# Designing a nanobody against the molybdopterin synthase sulfur carrier subunit

The target is the molybdopterin synthase sulfur carrier subunit from Paenibacillus.

Target sequence: MQLRIQLFAGLTEQIGASTIDVSITDRDTELTSAGLMRLLSQKYPQAASLLASSFVAVNQAYADQEQRIHEGDEIAVIPPVSGG

Starting nanobody, numbered sequentially along the chain: QVQLVESGGGVVQTGDSLMLSCTVSGHIFSDYIIGWFRQTPRKQREFVAAILWEAGYPIYGNSVKGRFTVSRDNAKNMVYLRMNSLKPEDTAVYFCAVGLDPGPGVPPPDKWDYWGQGTQVTVSS

Here is the predicted structure of the unmutated complex.
């Protein structure tokens, strides 16, 4: 499964990109928003704290932790406001 | 601090369109999330739509996706909600709000820090 993820605000600074591509090759491929955030925290440990406070939008709708993610979904990870 | 003033509410007929405006004053940080909630009697405030102030990325509630459009004008410090194909169930007081720390998952109203006074939208059948 190939995912394209949009990043905003402090996440772009900590990860060094506004868009990232993530490949998921696990044969047990039921991925949720929570599962995605765990994978991102492992891949980008420098951003793990900010990722833990961030929320996910799937196809421009707020996603809860159990929201299923499929190839082709538009995914955004939005951190809390840093305040300047 | 931020102050929010809604306008554009009124009485319309089923199927009509209406645009709400939110004037945002004060210090607006680029990573603010500014959006709209609505409330009917006997219900908690329901998330409608929001937009990332600088990026212009919109986020919608499922009940309005495809019918409503959120937008902003950074130069005028305005956030807009265009509501198309209005139904009687869209009748509510609509509030503009700023979310400084909306948290993971569905953004509950108590995680939004600044609120306007609200504007009434009434959709007649």
């Amino acid at each position: 499964m190939q995912l394209r993820i949009q990043l905003f605000a402090g996440l772009t600074e900590q990860i060094g990109a506004s868009t990232i591509d993530v490949s998921i090759t696990d044969r047990d491929t039921e991925l949720t928003s929570a599962g995605l955030m765990r994978l991102l925290s492992q891949k980008y440990p420098q951003a793990a704290s900010l990722l833990a406070s961030s929320f996910v939008a799937v196809n421009q709708a707020y996603a809860d932790q159990e929201q299923r993610i499929h190839e082709g979904d538009e995914i955004a990870v939005i951190p809390p406001v840093s305040g300047g | 601090q931020v102050q929010l003033v809604e306008s554009g509410g009124g009485v319309v007929q089923t199927g009509d369109s209406l645009m709400l405006s939110c004037t945002v004053s004060g210090h607006i940080f680029s990573d603010y999330i500014i959006g709209w909630f609505r409330q009917t009697p006997r219900k908690q405030r329901e998330f409608v739509a929001a937009i990332l102030w600088e990026a212009g990325y919109p986020i919608y509630g499922n009940s309005v996706k495809g019918r409503f459009t959120v937008s902003r004008d950074n130069a005028k410090n305005m956030v807009y909600l265009r509501m198309n194909s209005l139904k009687p169930e869209d009748t509510a007081v609509y509030f503009c709000a700023v979310g400084l720390d909306p948290g993971p998952g569905v953004p509950p109203p108590d995680k939004w820090d600044y609120w306007g006074q609200g504007t009434q939208v009434t959709v007649s059948s």

All structures and outcomes here come from computational prediction, not from laboratory measurement.

## P104Y + P107V + W112Y

In the binder's CDR3, Pro104 grazes target Ser53, Ser54 and Phe55, Pro107 packs against target Tyr62, and Trp112 makes no lasting contact. Relative to the starting design, our first reference, these changes seem to disfavor complex formation in the model.

Tyr104 rests on target Ser53 and Val107 keeps the Tyr62 contact, but CDR1 loses contacts with the target's tail, Ser82 to Gly84. No single change can be blamed, and the reference stays.

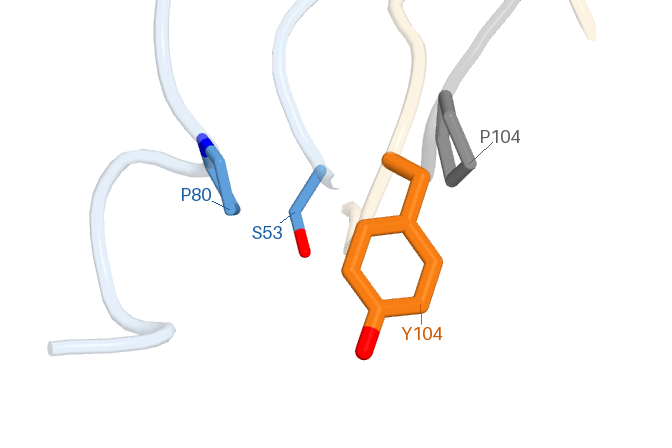
P104Y near target Ser53 and Pro80, with the old binder laid onto the new pose, the old side chain gray, the new one orange and target residues blue. Dashes in these pictures mark polar contacts in a single prediction; the text follows the consensus of the predictions, so the two can differ.

## F29Y + P58L

Binder Phe29 in CDR1 lies against target Gly83 and Gly84, and Pro58 in CDR2 against target Gln60. For this binder, the pair is predicted to hinder binding.

Tyr29 keeps only Gly84, and Leu58 hardly reaches Gln60. The neighboring binder residues Tyr57 and Ile59 also lose packing, so the rigid proline may help shape CDR2.

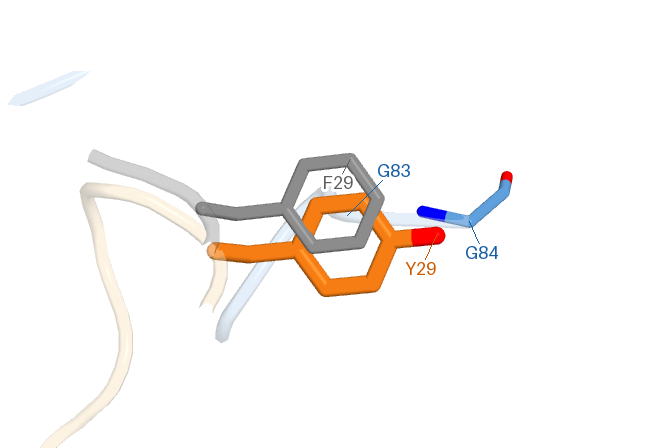
F29Y beside target Gly83 and Gly84.

## F29Y + G99S

The change at binder Phe29, on the target's terminal glycines, now accompanies one at Gly99, which brushes target Val81 from CDR3. Following these changes, the complex shows impaired predicted binding.

Tyr29 has no steady contact, binder Asp31 loses its hydrogen bonds to target Ser82, and binder Tyr32 slips off target Val81. Either change could have loosened CDR1.

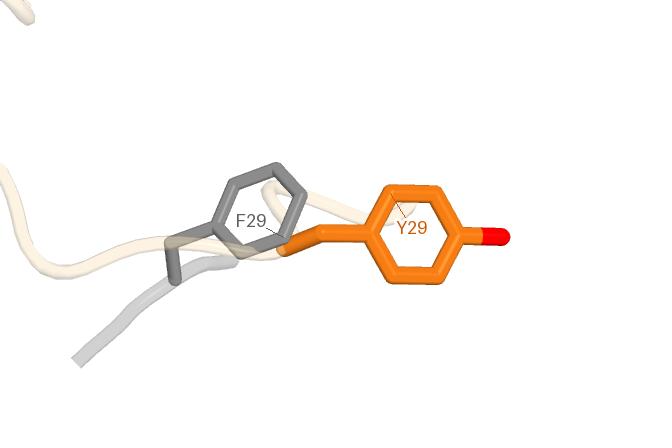
F29Y, with the old binder laid onto the new pose and no target residue near enough to draw.

## L52K

Binder Leu52 in CDR2 packs against target Phe8 and Ile78. The L52K variant loses much of its predicted affinity.

The model cannot place it reliably on the target. A likely reason is that lysine brings a charge into a hydrophobic patch, where shedding water is costly.

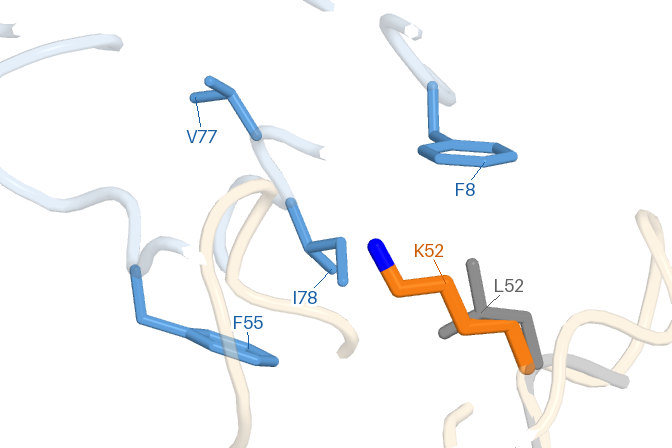
L52K laid onto the earlier design's pose, with target Phe8, Phe55, Val77 and Ile78.

## L52W

The same leucine, on target Phe8 and Ile78, now becomes a large aromatic residue. Relative to the reference, L52W seems to strongly disfavor complex formation in the model.

Again no dependable pose emerges. Hydrophobicity alone appears insufficient: the site probably needs leucine's size and shape too.

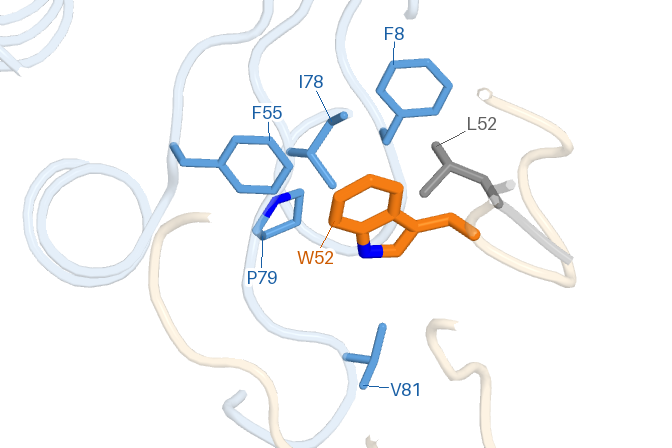
L52W with target Phe8, Phe55, Ile78, Pro79 and Val81.

## F29S + G99A

Binder Phe29 covers target Gly83 and Gly84, while Gly99 lightly touches target Val81. For this binder, the two changes are predicted to hinder binding severely.

The pose is too uncertain to yield contacts. Serine removes an aromatic ring that may support CDR1 itself, though its effect cannot be separated from that of Ala99.

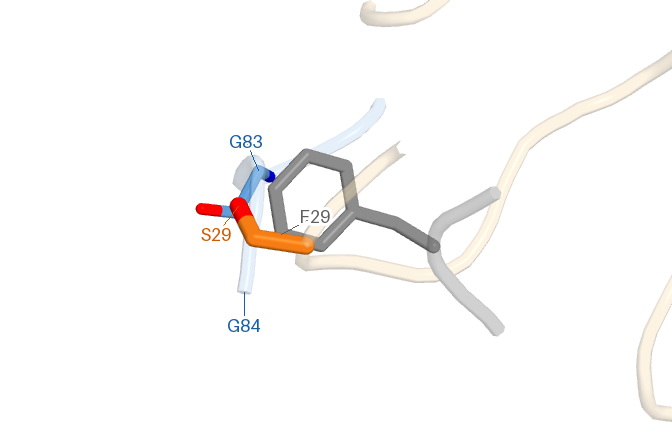
F29S laid onto the earlier design's pose, beside target Gly83 and Gly84.

## Y57H

Binder Tyr57 in CDR2 packs against target Phe8, Gln60, Glu74 and Ala76, and hydrogen-bonds to Glu74. Following Y57H, the complex shows greatly impaired predicted binding.

No reliable pose remains. Histidine is shorter and more polar, so it probably cannot both cover the hydrophobic surface and reach the carboxylate.

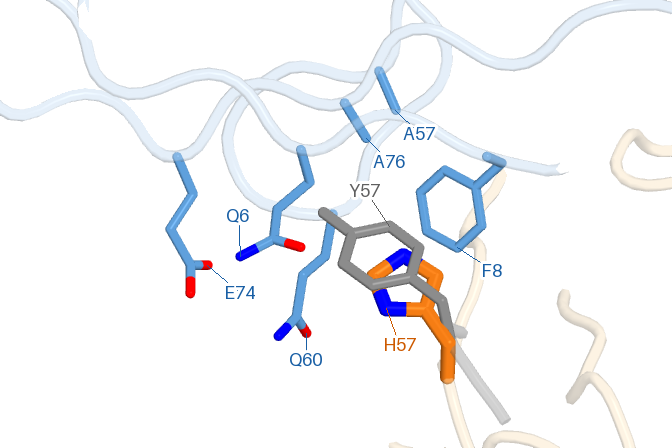
Y57H with target Gln6, Phe8, Ala57, Gln60, Glu74 and Ala76.

## I33M + P58H + G103T

Binder Ile33 in CDR1 rests on target Phe55, Pro58 rests on target Gln60, and Gly103 in CDR3 skims target Ser53 and Phe55. This variant suffers a large loss of predicted affinity.

The model finds no convincing placement. All three CDRs change at once, and replacing proline or glycine can reshape a loop, so the cause remains open.

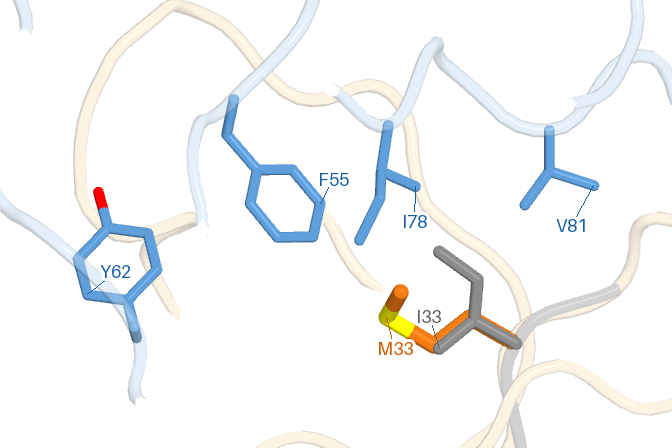
I33M with target Phe55, Tyr62, Ile78 and Val81.

## Y57T + G103L

Binder Tyr57 spans target Phe8, Gln60, Ala76 and its hydrogen-bond partner Glu74, whereas Gly103 only skims Ser53 and Phe55. Relative to the reference, this pair seems to strongly disfavor the modelled complex.

There is no trustworthy pose. Threonine offers a hydroxyl without tyrosine's ring or reach, which fits the histidine result, although Leu103 may contribute.

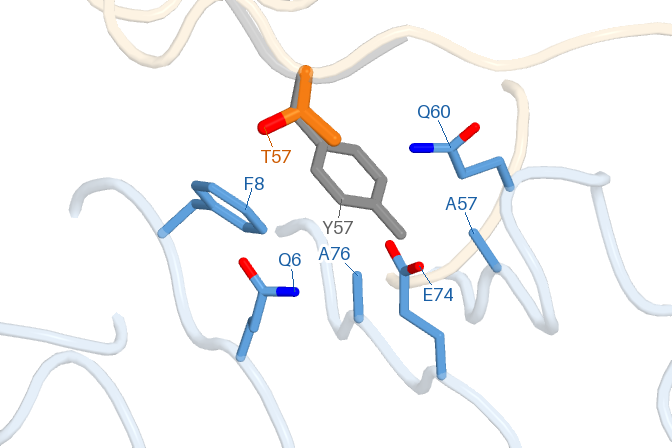
Y57T laid onto the earlier design's pose, with target Gln6, Phe8, Ala57, Gln60, Glu74 and Ala76.

## G105D

Binder Gly105 in CDR3 lies loosely against target Phe55, Tyr62, Ala63 and Asp64. For this binder, G105D is predicted to help binding, and the variant becomes the reference.

Asp105 itself only grazes target Tyr62, but the backbone of binder Pro104 gains a hydrogen bond to that residue. The benefit is probably indirect: replacing a flexible glycine may settle the loop in a useful shape.

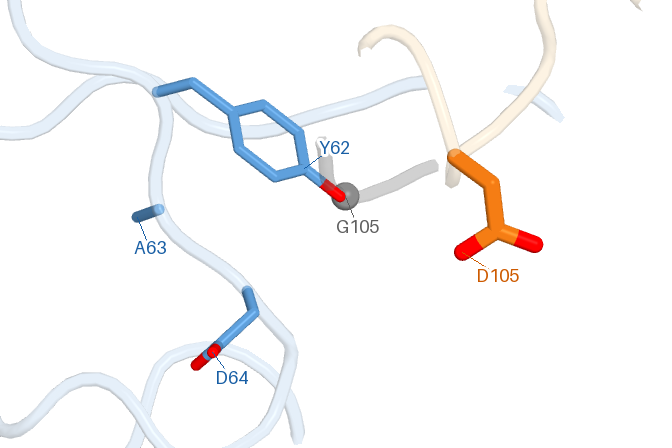
G105D near target Tyr62, Ala63 and Asp64.

## L100R + D105G

Binder Leu100 in CDR3 packs against target Val81 and shares a backbone hydrogen bond with it, while Asp105 grazes target Tyr62. Following these changes, the complex shows sharply impaired predicted binding.

Arg100 makes only faint contact with target Pro80 and Val81, and the Pro104 hydrogen bond disappears. Undoing G105D presumably costs something, and a charged side chain may suit this nonpolar stretch poorly. The reference keeps Leu100 and Asp105.

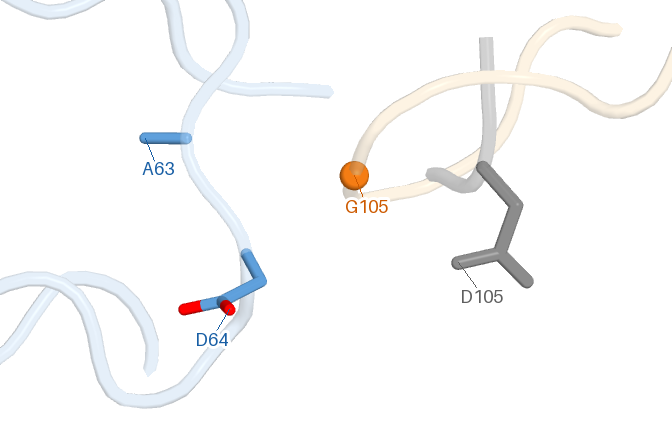
D105G near target Ala63 and Asp64, with the old binder laid onto the new pose.

## P102S + V106L

In the reference's CDR3, Pro102 has no steady contact, and Val106 packs against target Phe55 and Tyr62. The variant gains predicted affinity and becomes the reference.

Leu106 retains both aromatic partners and adds a backbone hydrogen bond to Tyr62, while Ser102 brushes target Phe55, Pro79 and Pro80. Binder Leu100 loses its backbone bond to target Val81, and Asp101 its packing on Pro80. Leucine may fit the aromatic surface better, or serine may let the loop adjust.

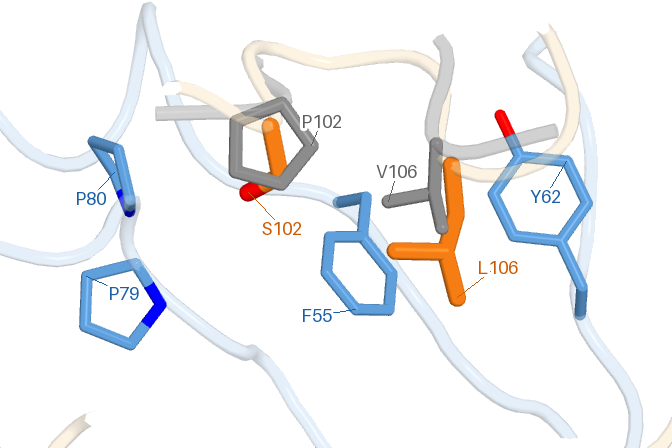
V106L and P102S with target Phe55, Tyr62, Pro79 and Pro80.

## G99A + P107V + P108D

Binder Gly99 just touches target Val81, Pro107 packs against target Tyr62, and Pro108 has no lasting partner. Relative to the reference, these changes seem to favor complex formation in the model, and all three are carried forward.

Val107 stays on Tyr62, while Ala99 and Asp108 make no steady contact. Elsewhere, binder Ser30, Tyr57 and Lys65 gain packing on target Ser82, Ile78 and Asn59, respectively, and Phe29 leaves the terminal glycines. The gain may come from a subtle reseating of the binder. G99A and P107V each appeared in a poorer variant earlier, so a group's outcome is no verdict on each member.

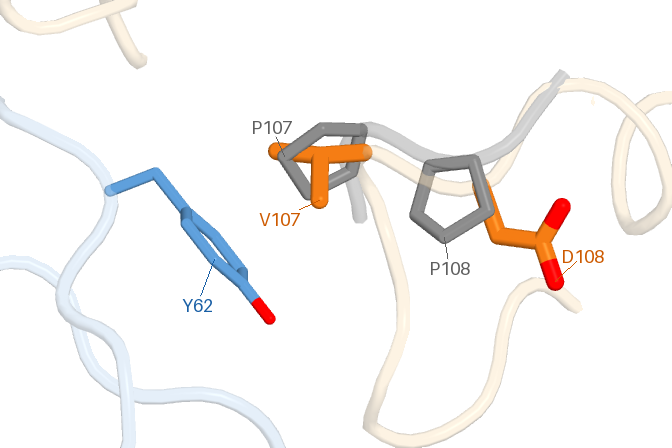
P107V and P108D near target Tyr62.

## L52Y + Y57F

Binder Leu52 sits on target Phe8 and Ile78. Tyr57 now packs against Phe8, Ala76 and Ile78, still hydrogen-bonding to Glu74. For this binder, the pair is predicted to hinder binding greatly.

Phe57 preserves the packing but lacks the hydroxyl for Glu74. Tyr52 trades target Phe8 for Val81, and binder Ile33 shifts from Phe55 to Val81. Both extra bulk at 52 and the missing hydrogen bond are plausible causes.

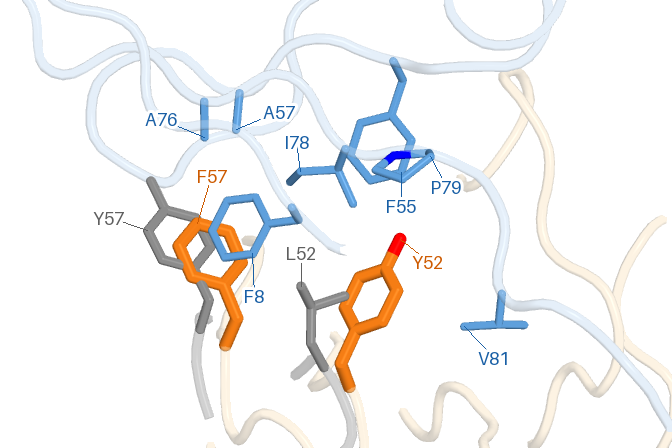
Y57F and L52Y with target Phe8, Phe55, Ala57, Ala76, Ile78, Pro79 and Val81.

## Y57F + D101F + G103Q

Binder Tyr57 joins its ring packing to the bond with target Glu74. In CDR3, Asp101 again rests on target Pro80, and Gly103 skims Ser53, Phe55 and Pro80. Following these changes, the complex shows severely impaired predicted binding.

Phe57 keeps target Phe8 and Ala76, Phe101 moves to Ser82, and Gln103 merely brushes Phe55. Binder Ile33 again leaves Phe55. Both Y57F variants lose the Glu74 bond, which suggests that the hydroxyl matters, though neither isolates it.

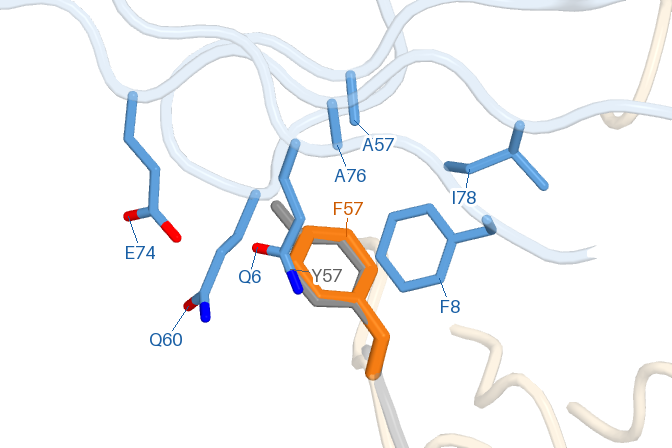
Y57F with target Gln6, Phe8, Ala57, Gln60, Glu74, Ala76 and Ile78.

## Y32E

Binder Tyr32 in CDR1 has only slight contact with target Val81 in the reference. The Y32E variant loses predicted affinity.

Glu32 touches Val81 just as lightly, but binder Ser30 and Leu100 lose their contacts with target Ser82, and Asp101 leaves Pro80. The aromatic ring may support the neighboring loops in a way that a flexible, charged side chain cannot.

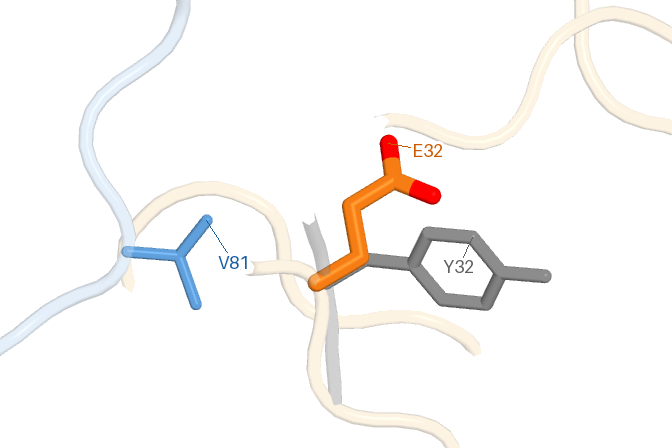
Y32E beside target Val81.

## The final design

The best design carries G99A + P102S + G105D + V106L + P107V + P108D, all in CDR3. Its predicted binding is far better than that of the starting nanobody, and its interface is modelled with confidence.

Final sequence: QVQLVESGGGVVQTGDSLMLSCTVSGHIFSDYIIGWFRQTPRKQREFVAAILWEAGYPIYGNSVKGRFTVSRDNAKNMVYLRMNSLKPEDTAVYFCAVALDSGPDLVDPDKWDYWGQGTQVTVSS

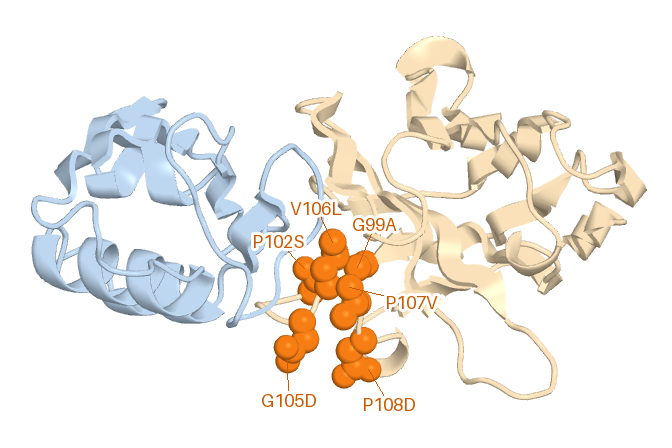
The whole final complex, with the target pale blue, the binder pale orange and side chains that differ from the start as orange spheres.

## What this target wants from a binder

The predictions favor a close hydrophobic fit to target Phe8, Phe55, Tyr62 and Ile78. In CDR2, that means a medium-sized aliphatic leucine at 52 and a tyrosine at 57, whose ring packs while its hydroxyl reaches target Glu74. Binder Ile33 and Ile59 add nonpolar contact on Phe55. Framework residues supply hydrogen bonds: Tyr60, Asn62 and Lys65 engage the backbone of the target's loop from Asn59 to Tyr62.

In CDR3, the predictions favor aliphatic residues against target Tyr62, here Leu106 and Val107, and aspartate over glycine at 105, with the Pro104 backbone bonded to Tyr62. Only G105D is shown to help on its own. Binder Ser30, Asp31, Leu100 and Asp101 hold target Pro80 to Ser82, while contact with the terminal glycines appears dispensable.

The predictions argue against charge or aromatic bulk at binder position 52, replacing Tyr57, and glutamate at 32. Variants that replace Phe29, Pro58, Leu100 or Gly103 also fare worse, but always alongside other changes, so those warnings are less certain.